The target is the ferredoxin subunit of a non-heme iron oxygenase from Pseudomonadota, or possibly one domain of it.

Target sequence: MVETAVLCPVADIPEGEIRAEFLPNGTVIALYKVDGDIYATEDTCTHGAASLSEDGTLKGKVVECSWHNGCFDITTGEACASPCSEALRTYPVKIVGGIINVEYEGS

The starting binder, a 92-residue helical minibinder: SESRRIIREAAEELLELYEEYREEFAEAAGESLEAYDKVRRRYRREFLAIVKRAMKELPPDDRKTVIKYAKAFRKLMKNEKKAFERARRELQ

The target's site includes a strand-and-loop stretch from E21 to V28, loops bearing D43, T44, A49 to S51 and W67, and the acidic helical pair E54 and D55. The binder meets it with helices 2 and 3.

All structures here are predictions, and each effect comes from comparing computed interface scores, with nothing measured. Mutations are always in the binder, and each variant is compared with the parent, the best design so far.

## Variant 1

What do R41→E, L48→A, M55→R and R74→H do together? They are predicted to diminish binding sharply, and no reliable complex emerges. In the parent, R74 forms salt bridges with target D43 and E54, while L48 covers target F22 and V28. Less positive charge and less nonpolar bulk could both hurt here.

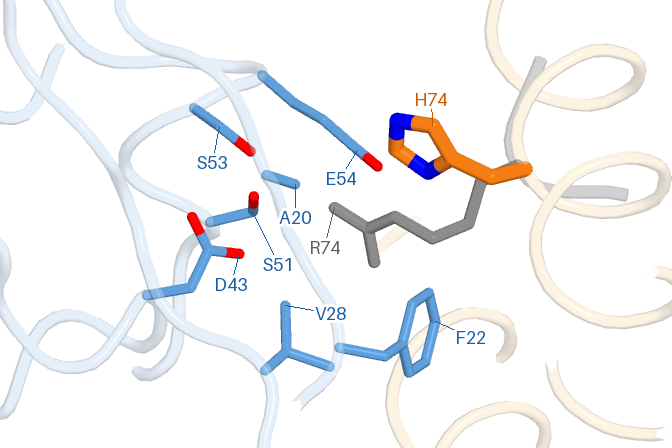
R74→H overlaid on the parent's pose near target F22, D43 and E54, with the old side chain gray, the new one orange and target residues blue. The close-ups each come from a single predicted structure, whose polar contacts are dashed; the text follows the consensus of the predictions, so the two can differ.

## Variant 2

How do M55→A and R74→Y fare? The pair is predicted to boost binding and is carried forward. Y74 gives up the arginine's salt bridges but lies against target A20 and F22 and hydrogen-bonds to target D43 and S51. A ring with a polar tip plausibly suits this mixed surface. A55 meets target N25, where methionine reached P24 and G26.

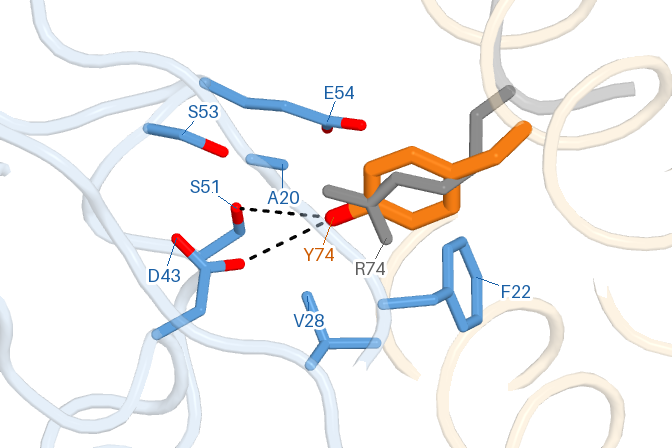
R74→Y with target A20, F22, D43 and S51.

## Variant 3

What follows from E34→K, R63→K, Y74→F and K78→R? The variant is far inferior by the score, and its placement is uncertain. Phenylalanine lacks the hydroxyl that Y74 uses for hydrogen bonding, a possible cause, though E34, which touches target W67, changes too.

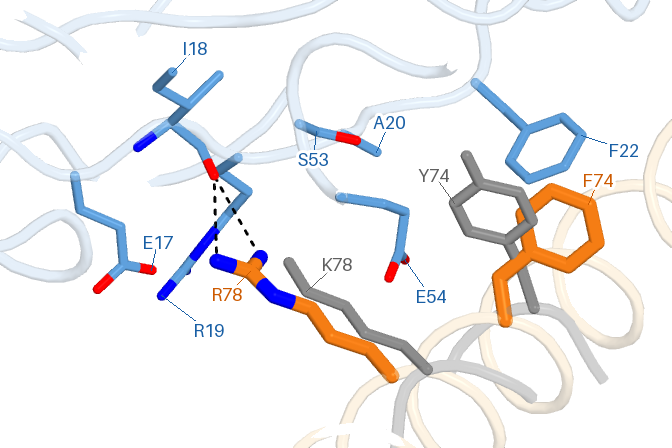
Y74→F and K78→R near target I18, F22 and E54.

## Variant 4

What about R41→I with K71→I? These are predicted to weaken binding. I41 adds target A49 and W67 to the arginine's contact with A50, but I71 only grazes target F22, against which the lysine rested. The shorter reach at 71 may outweigh the gains.

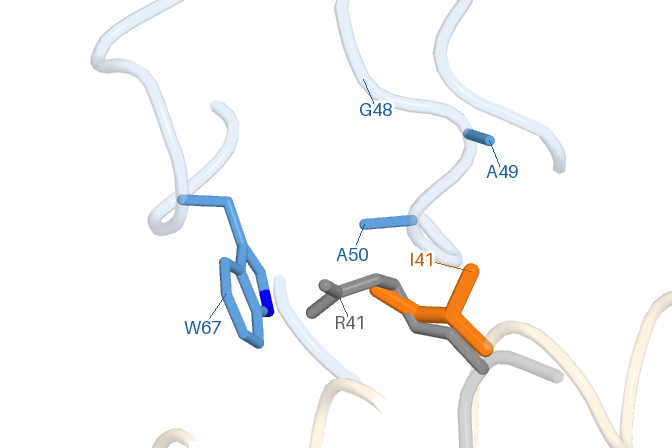
R41→I beside target A49, A50 and W67.

## Variant 5

How does the binder respond to D37→R, K52→Q, P60→K and K78→L? The set is predicted to be beneficial and gives the new parent. R37 still touches target W67 but removes a negative charge near target D55, probably easing repulsion. Q52 hydrogen-bonds to the backbone of target G26, L78 settles against target E54, and K60 brushes target E3. Their separate shares are unknown.

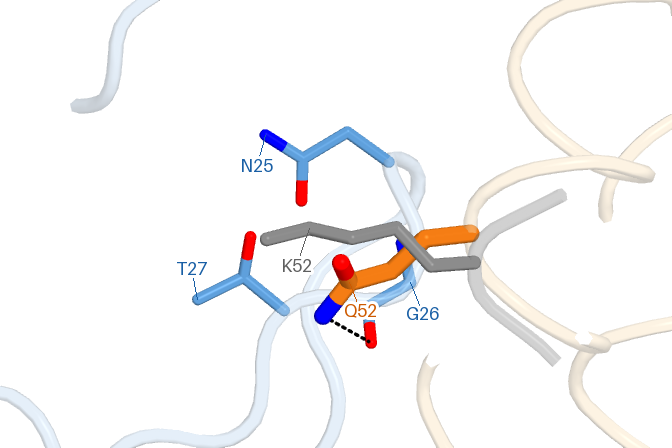
K52→Q beside target N25, G26 and T27.

## Variant 6

What happens with R37→L, A70→S and K71→Y? Predicted binding weakens greatly, leaving no trustworthy pose. In the parent, A70 and K71 both touch target F22, so a new hydroxyl and a bulky ring may disturb that fit. L37 also removes a positive charge from an acidic neighborhood.

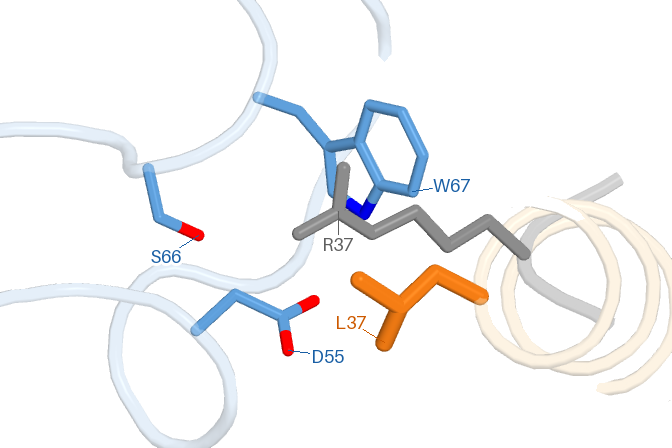
R37→L near target D55 and W67.

## Variant 7

Where do R41→L, K56→F, R63→Q and Y74→I lead? The result is inferior by the score. I74 keeps contact with target F22 but cannot make the tyrosine's hydrogen bond to target E54, and L41 trades target A49 and W67 for A50. A new contact between F56 and target S107 apparently does not compensate.

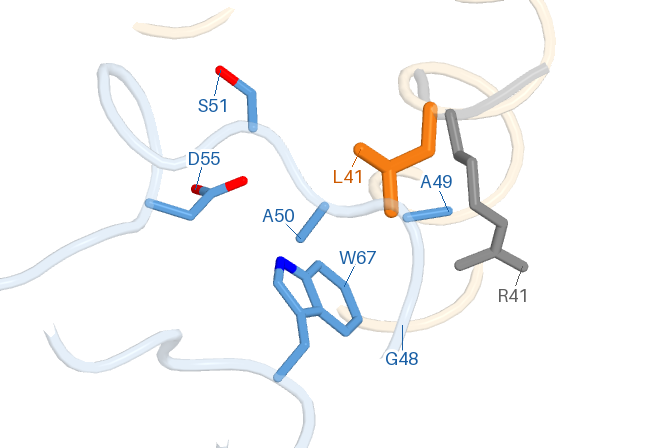
R41→L with target A49, A50 and W67.

## Variant 8

What is the effect of R37→T, A55→K, K60→R and A70→I? They are predicted to be strongly deleterious, and the binder cannot be placed with confidence. The parent's two alanines sit against target N25 and F22, where larger side chains might crowd the interface.

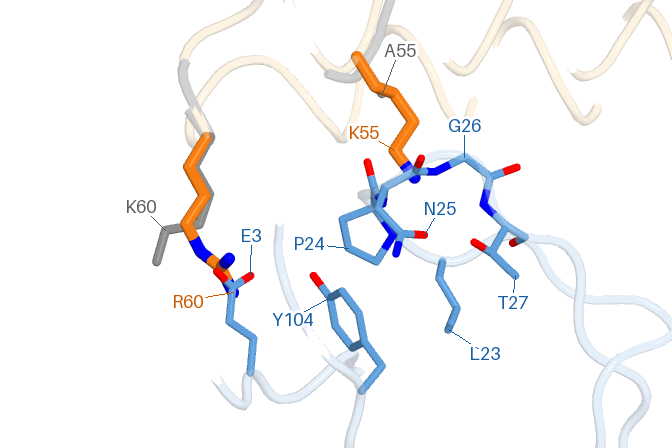
A55→K and K60→R overlaid on the parent's pose near target E3, P24 and N25.

## Variant 9

How do Y74→A and L78→N compare with the parent? They are predicted to diminish binding. A74 still touches target F22 but loses the hydrogen bond to target E54, while N78 loses the leucine's contact with that same glutamate. Loosening both holds on E54 is a likely explanation.

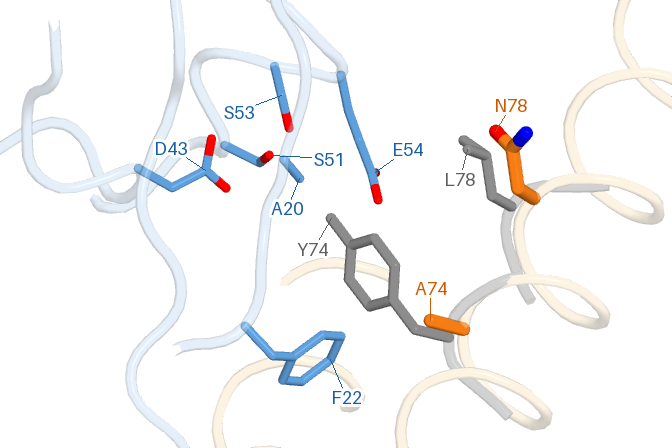
Y74→A and L78→N near target F22 and E54.

## Variant 10

What comes of R37→F, I67→F and L78→P? By the score, this combination is much inferior. F67 extends the isoleucine's contact with target P24 to F22, L23 and G26, yet the binder's F47 and Y74 both leave target F22. P78 hardly reaches target E54 and, lacking a backbone NH, may distort helix 3.

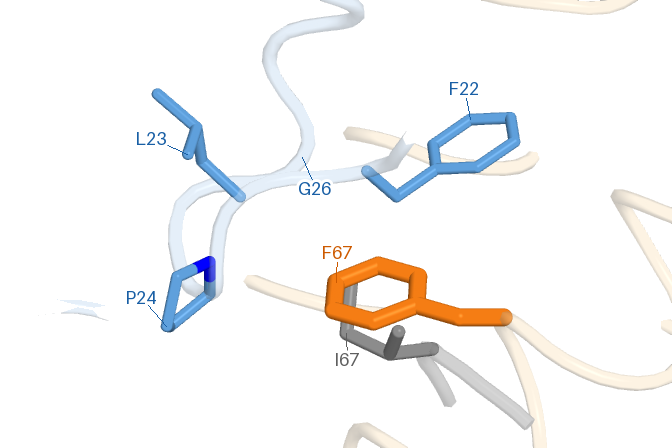
I67→F with target F22, L23, P24 and G26.

## Variant 11

What do R44→Q, I67→H and A70→G bring? They are predicted to weaken binding severely, with no dependable pose. The parent's R44 forms a salt bridge with target D43, hydrogen-bonds to target T44 and leans on target S51. Neutral glutamine cannot supply that charge, and the other mutations reduce nonpolar surface facing target P24 and F22.

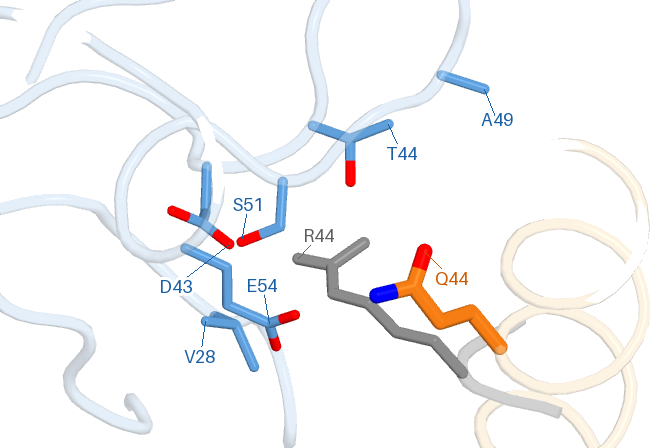
R44→Q overlaid on the parent's pose near target D43, T44 and S51.

## Variant 12

And R44→S with K60→V and R63→D? A large drop in binding is predicted, and the complex is again uncertain. Serine is probably too short to replace the arginine at target D43. The set also strips three positive charges from a binder facing an acidic site.

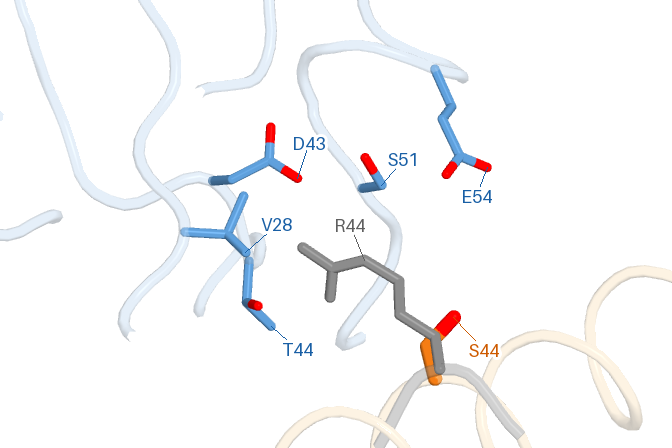
R44→S overlaid on the parent's pose near target D43, T44 and E54.

## Variant 13

How do R63→Q and K82→R perform? They are predicted to strengthen binding, and both are kept. Q63 rests against target P24, which the arginine only skimmed, and the binder's I67 regains target F22 as L48 leaves it. Neither residue at 82 makes a lasting contact in this comparison. Q63 also appeared in the inferior variant 7, so its companions seem to matter.

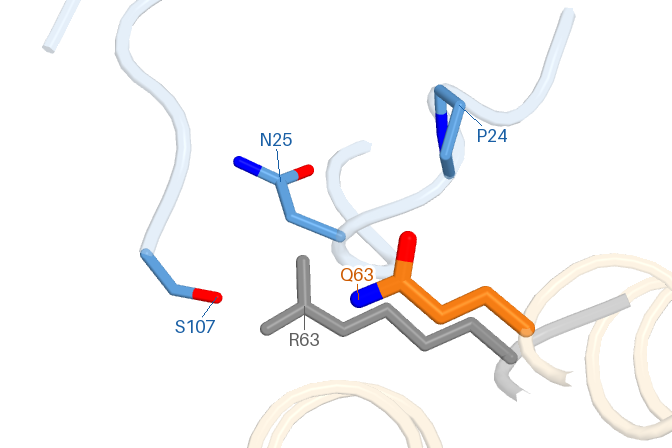
R63→Q beside target P24 and N25.

## Variant 14

What changes with L48→I and E80→I? This variant is superior by the score and becomes the parent. I48 touches target V28 as leucine did, and position 80 stays off the target, so direct contacts explain little. A subtle shift may be responsible: the binder's R44 and K81 gain salt bridges to target E54 and V51 meets target F22, although A70 leaves F22 and Q52 loses its hydrogen bond to target G26.

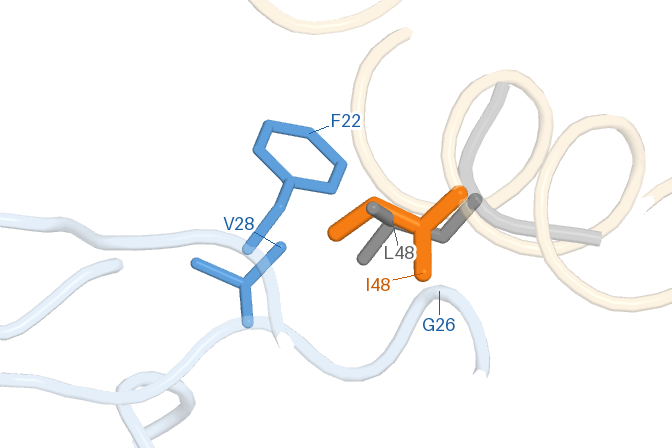
L48→I with target F22, G26 and V28.

## Variant 15

What about K60→N and R82→K? The pair is predicted to be highly deleterious. In the current parent, K60 forms a salt bridge with target E3, and R82 hydrogen-bonds to the backbone of target E54. N60 retains only a hydrogen bond to E3 and K82 loses contact, so two separate anchors may be loosened.

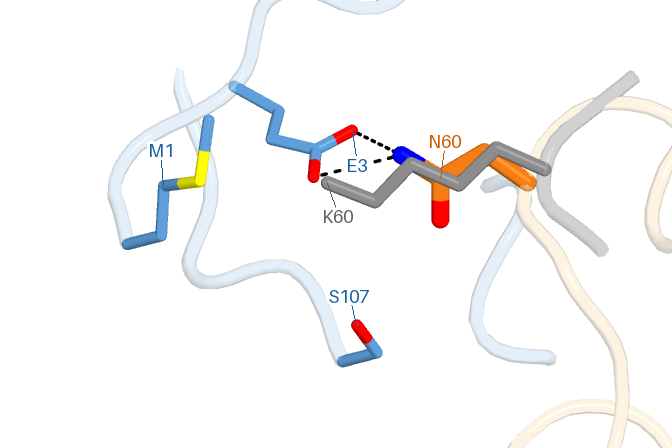
K60→N near target M1 and E3.

## Variant 16

How do R40→S and K81→R turn out? They are predicted to diminish binding substantially. S40 loses the arginine's salt bridge to target E54, and R81 pairs only with target D55, whereas lysine paired with both acids. The binder's R44 also lets go of E54, suggesting that the charge network around this glutamate matters.

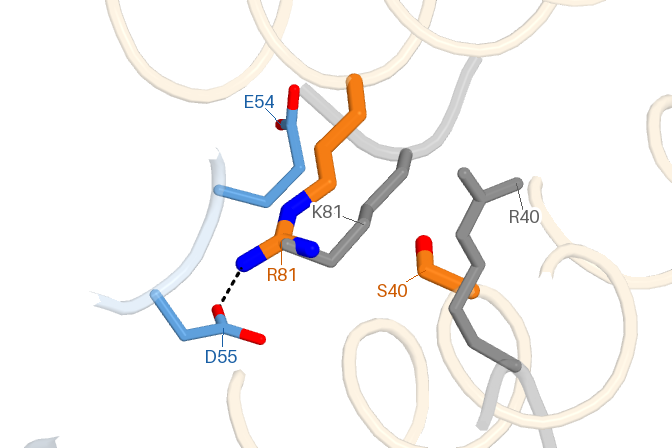
K81→R and R40→S with target E54 and D55.

## Variant 17

What results from R41→M, K56→A and V66→L? The trio is predicted to boost binding and is carried forward. M41 spans target A50, S51 and W67, where the parent's arginine touches only A50. A flexible, unbranched nonpolar chain may suit this surface, though the earlier isoleucine and leucine came with other mutations. Positions 56 and 66 stay clear of the target, while the binder's I67 picks up target L23.

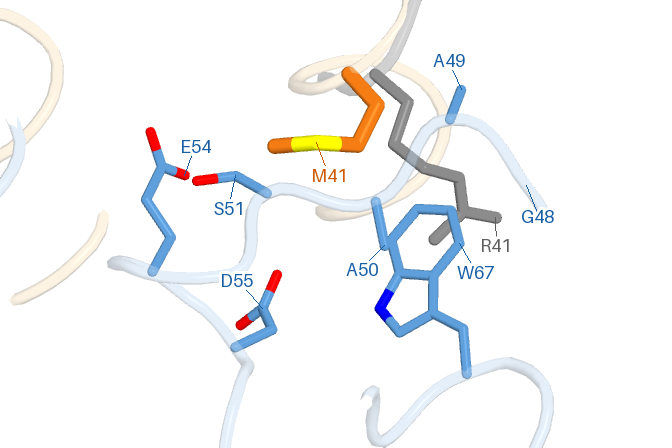
R41→M against target A50, S51 and W67.

## Variant 18

Where do A56→I, K60→Y, Y74→F and L78→D leave the design? It is far inferior by the score. Y60 exchanges the salt bridge with target E3 for contact with target P24. F74 loses the hydrogen bond to target E54 and scarcely meets target F22, while D78 puts a negative charge beside E54. These changes probably outweigh I56 reaching target S107.

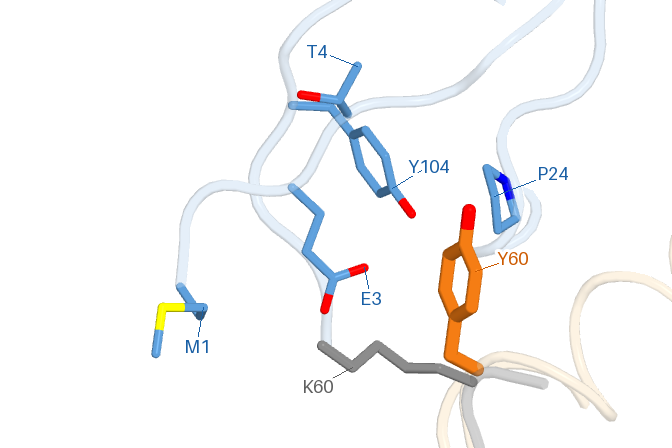
K60→Y near target E3 and P24.

## Variant 19

What do R44→Q and K71→M do? They are predicted to weaken binding greatly. Q44 loses the bonds to target D43 and T44 and just brushes target A49 and S51. M71 keeps target F22 but forfeits the salt bridge to target E21. The binder's R40 and Y74 also release target E54, so the loss of two charges appears to unsettle neighboring contacts.

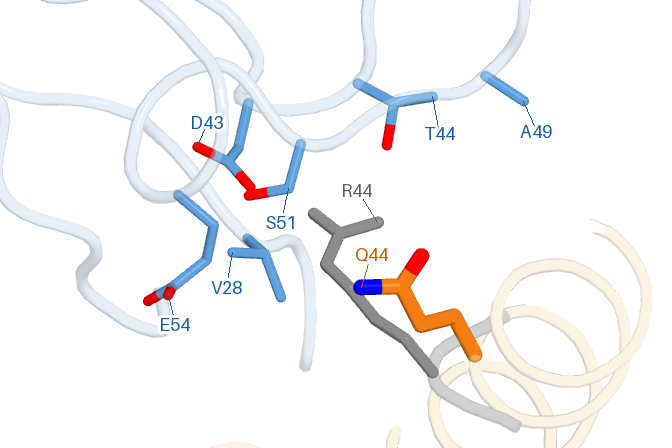
R44→Q with target D43, T44, A49 and S51.

## What the target wants

Variant 17 is the best design overall, far superior to the start by the score and with a confidently predicted interface.

Final sequence: SESRRIIREAAEELLELYEEYREEFAEAAGESLEAYRKVRMRYRREFIAIVQRAAAELPKDDQKTLIKYAKAFYKLMLNIKRAFERARRELQ

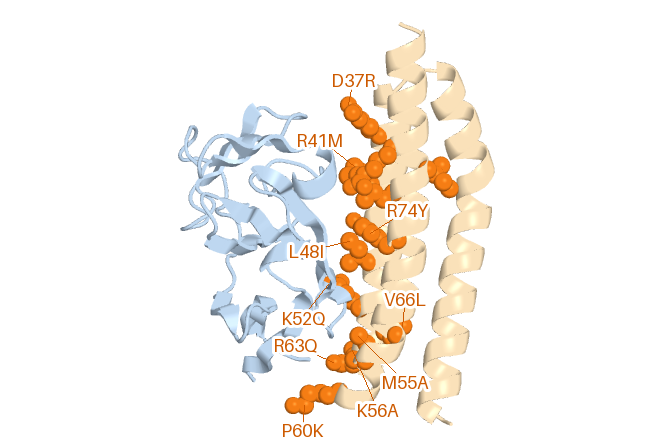
The final complex, with the target pale blue, the binder pale orange and side chains that differ from the start as orange spheres.

The predictions favor long, positive side chains facing the target's acids. Binder R44 pairs with target D43, R40 and K81 with E54, R37 and K81 with D55, K60 with E3, and K71 with E21. Every variant that replaces R44, K60 or K71 is inferior, though mutations always come in groups, leaving individual effects uncertain.

They also favor a nonpolar cluster around target F22 and V28, built from binder F47, I48, V51 and I67. At 74, tyrosine is preferred, offering a ring for target F22 and a hydroxyl for target E54, which binder L78 also covers. Methionine at 41 suits the surface by target W67, and the binder's small A55 and polar Q52 and Q63 fit along target P24 to T27.

The predictions argue against removing the salt bridges at 40, 44, 60, 71 and 81, adding acids near target E54 and D55, replacing the binder's Y74 or A70, or putting proline at 78.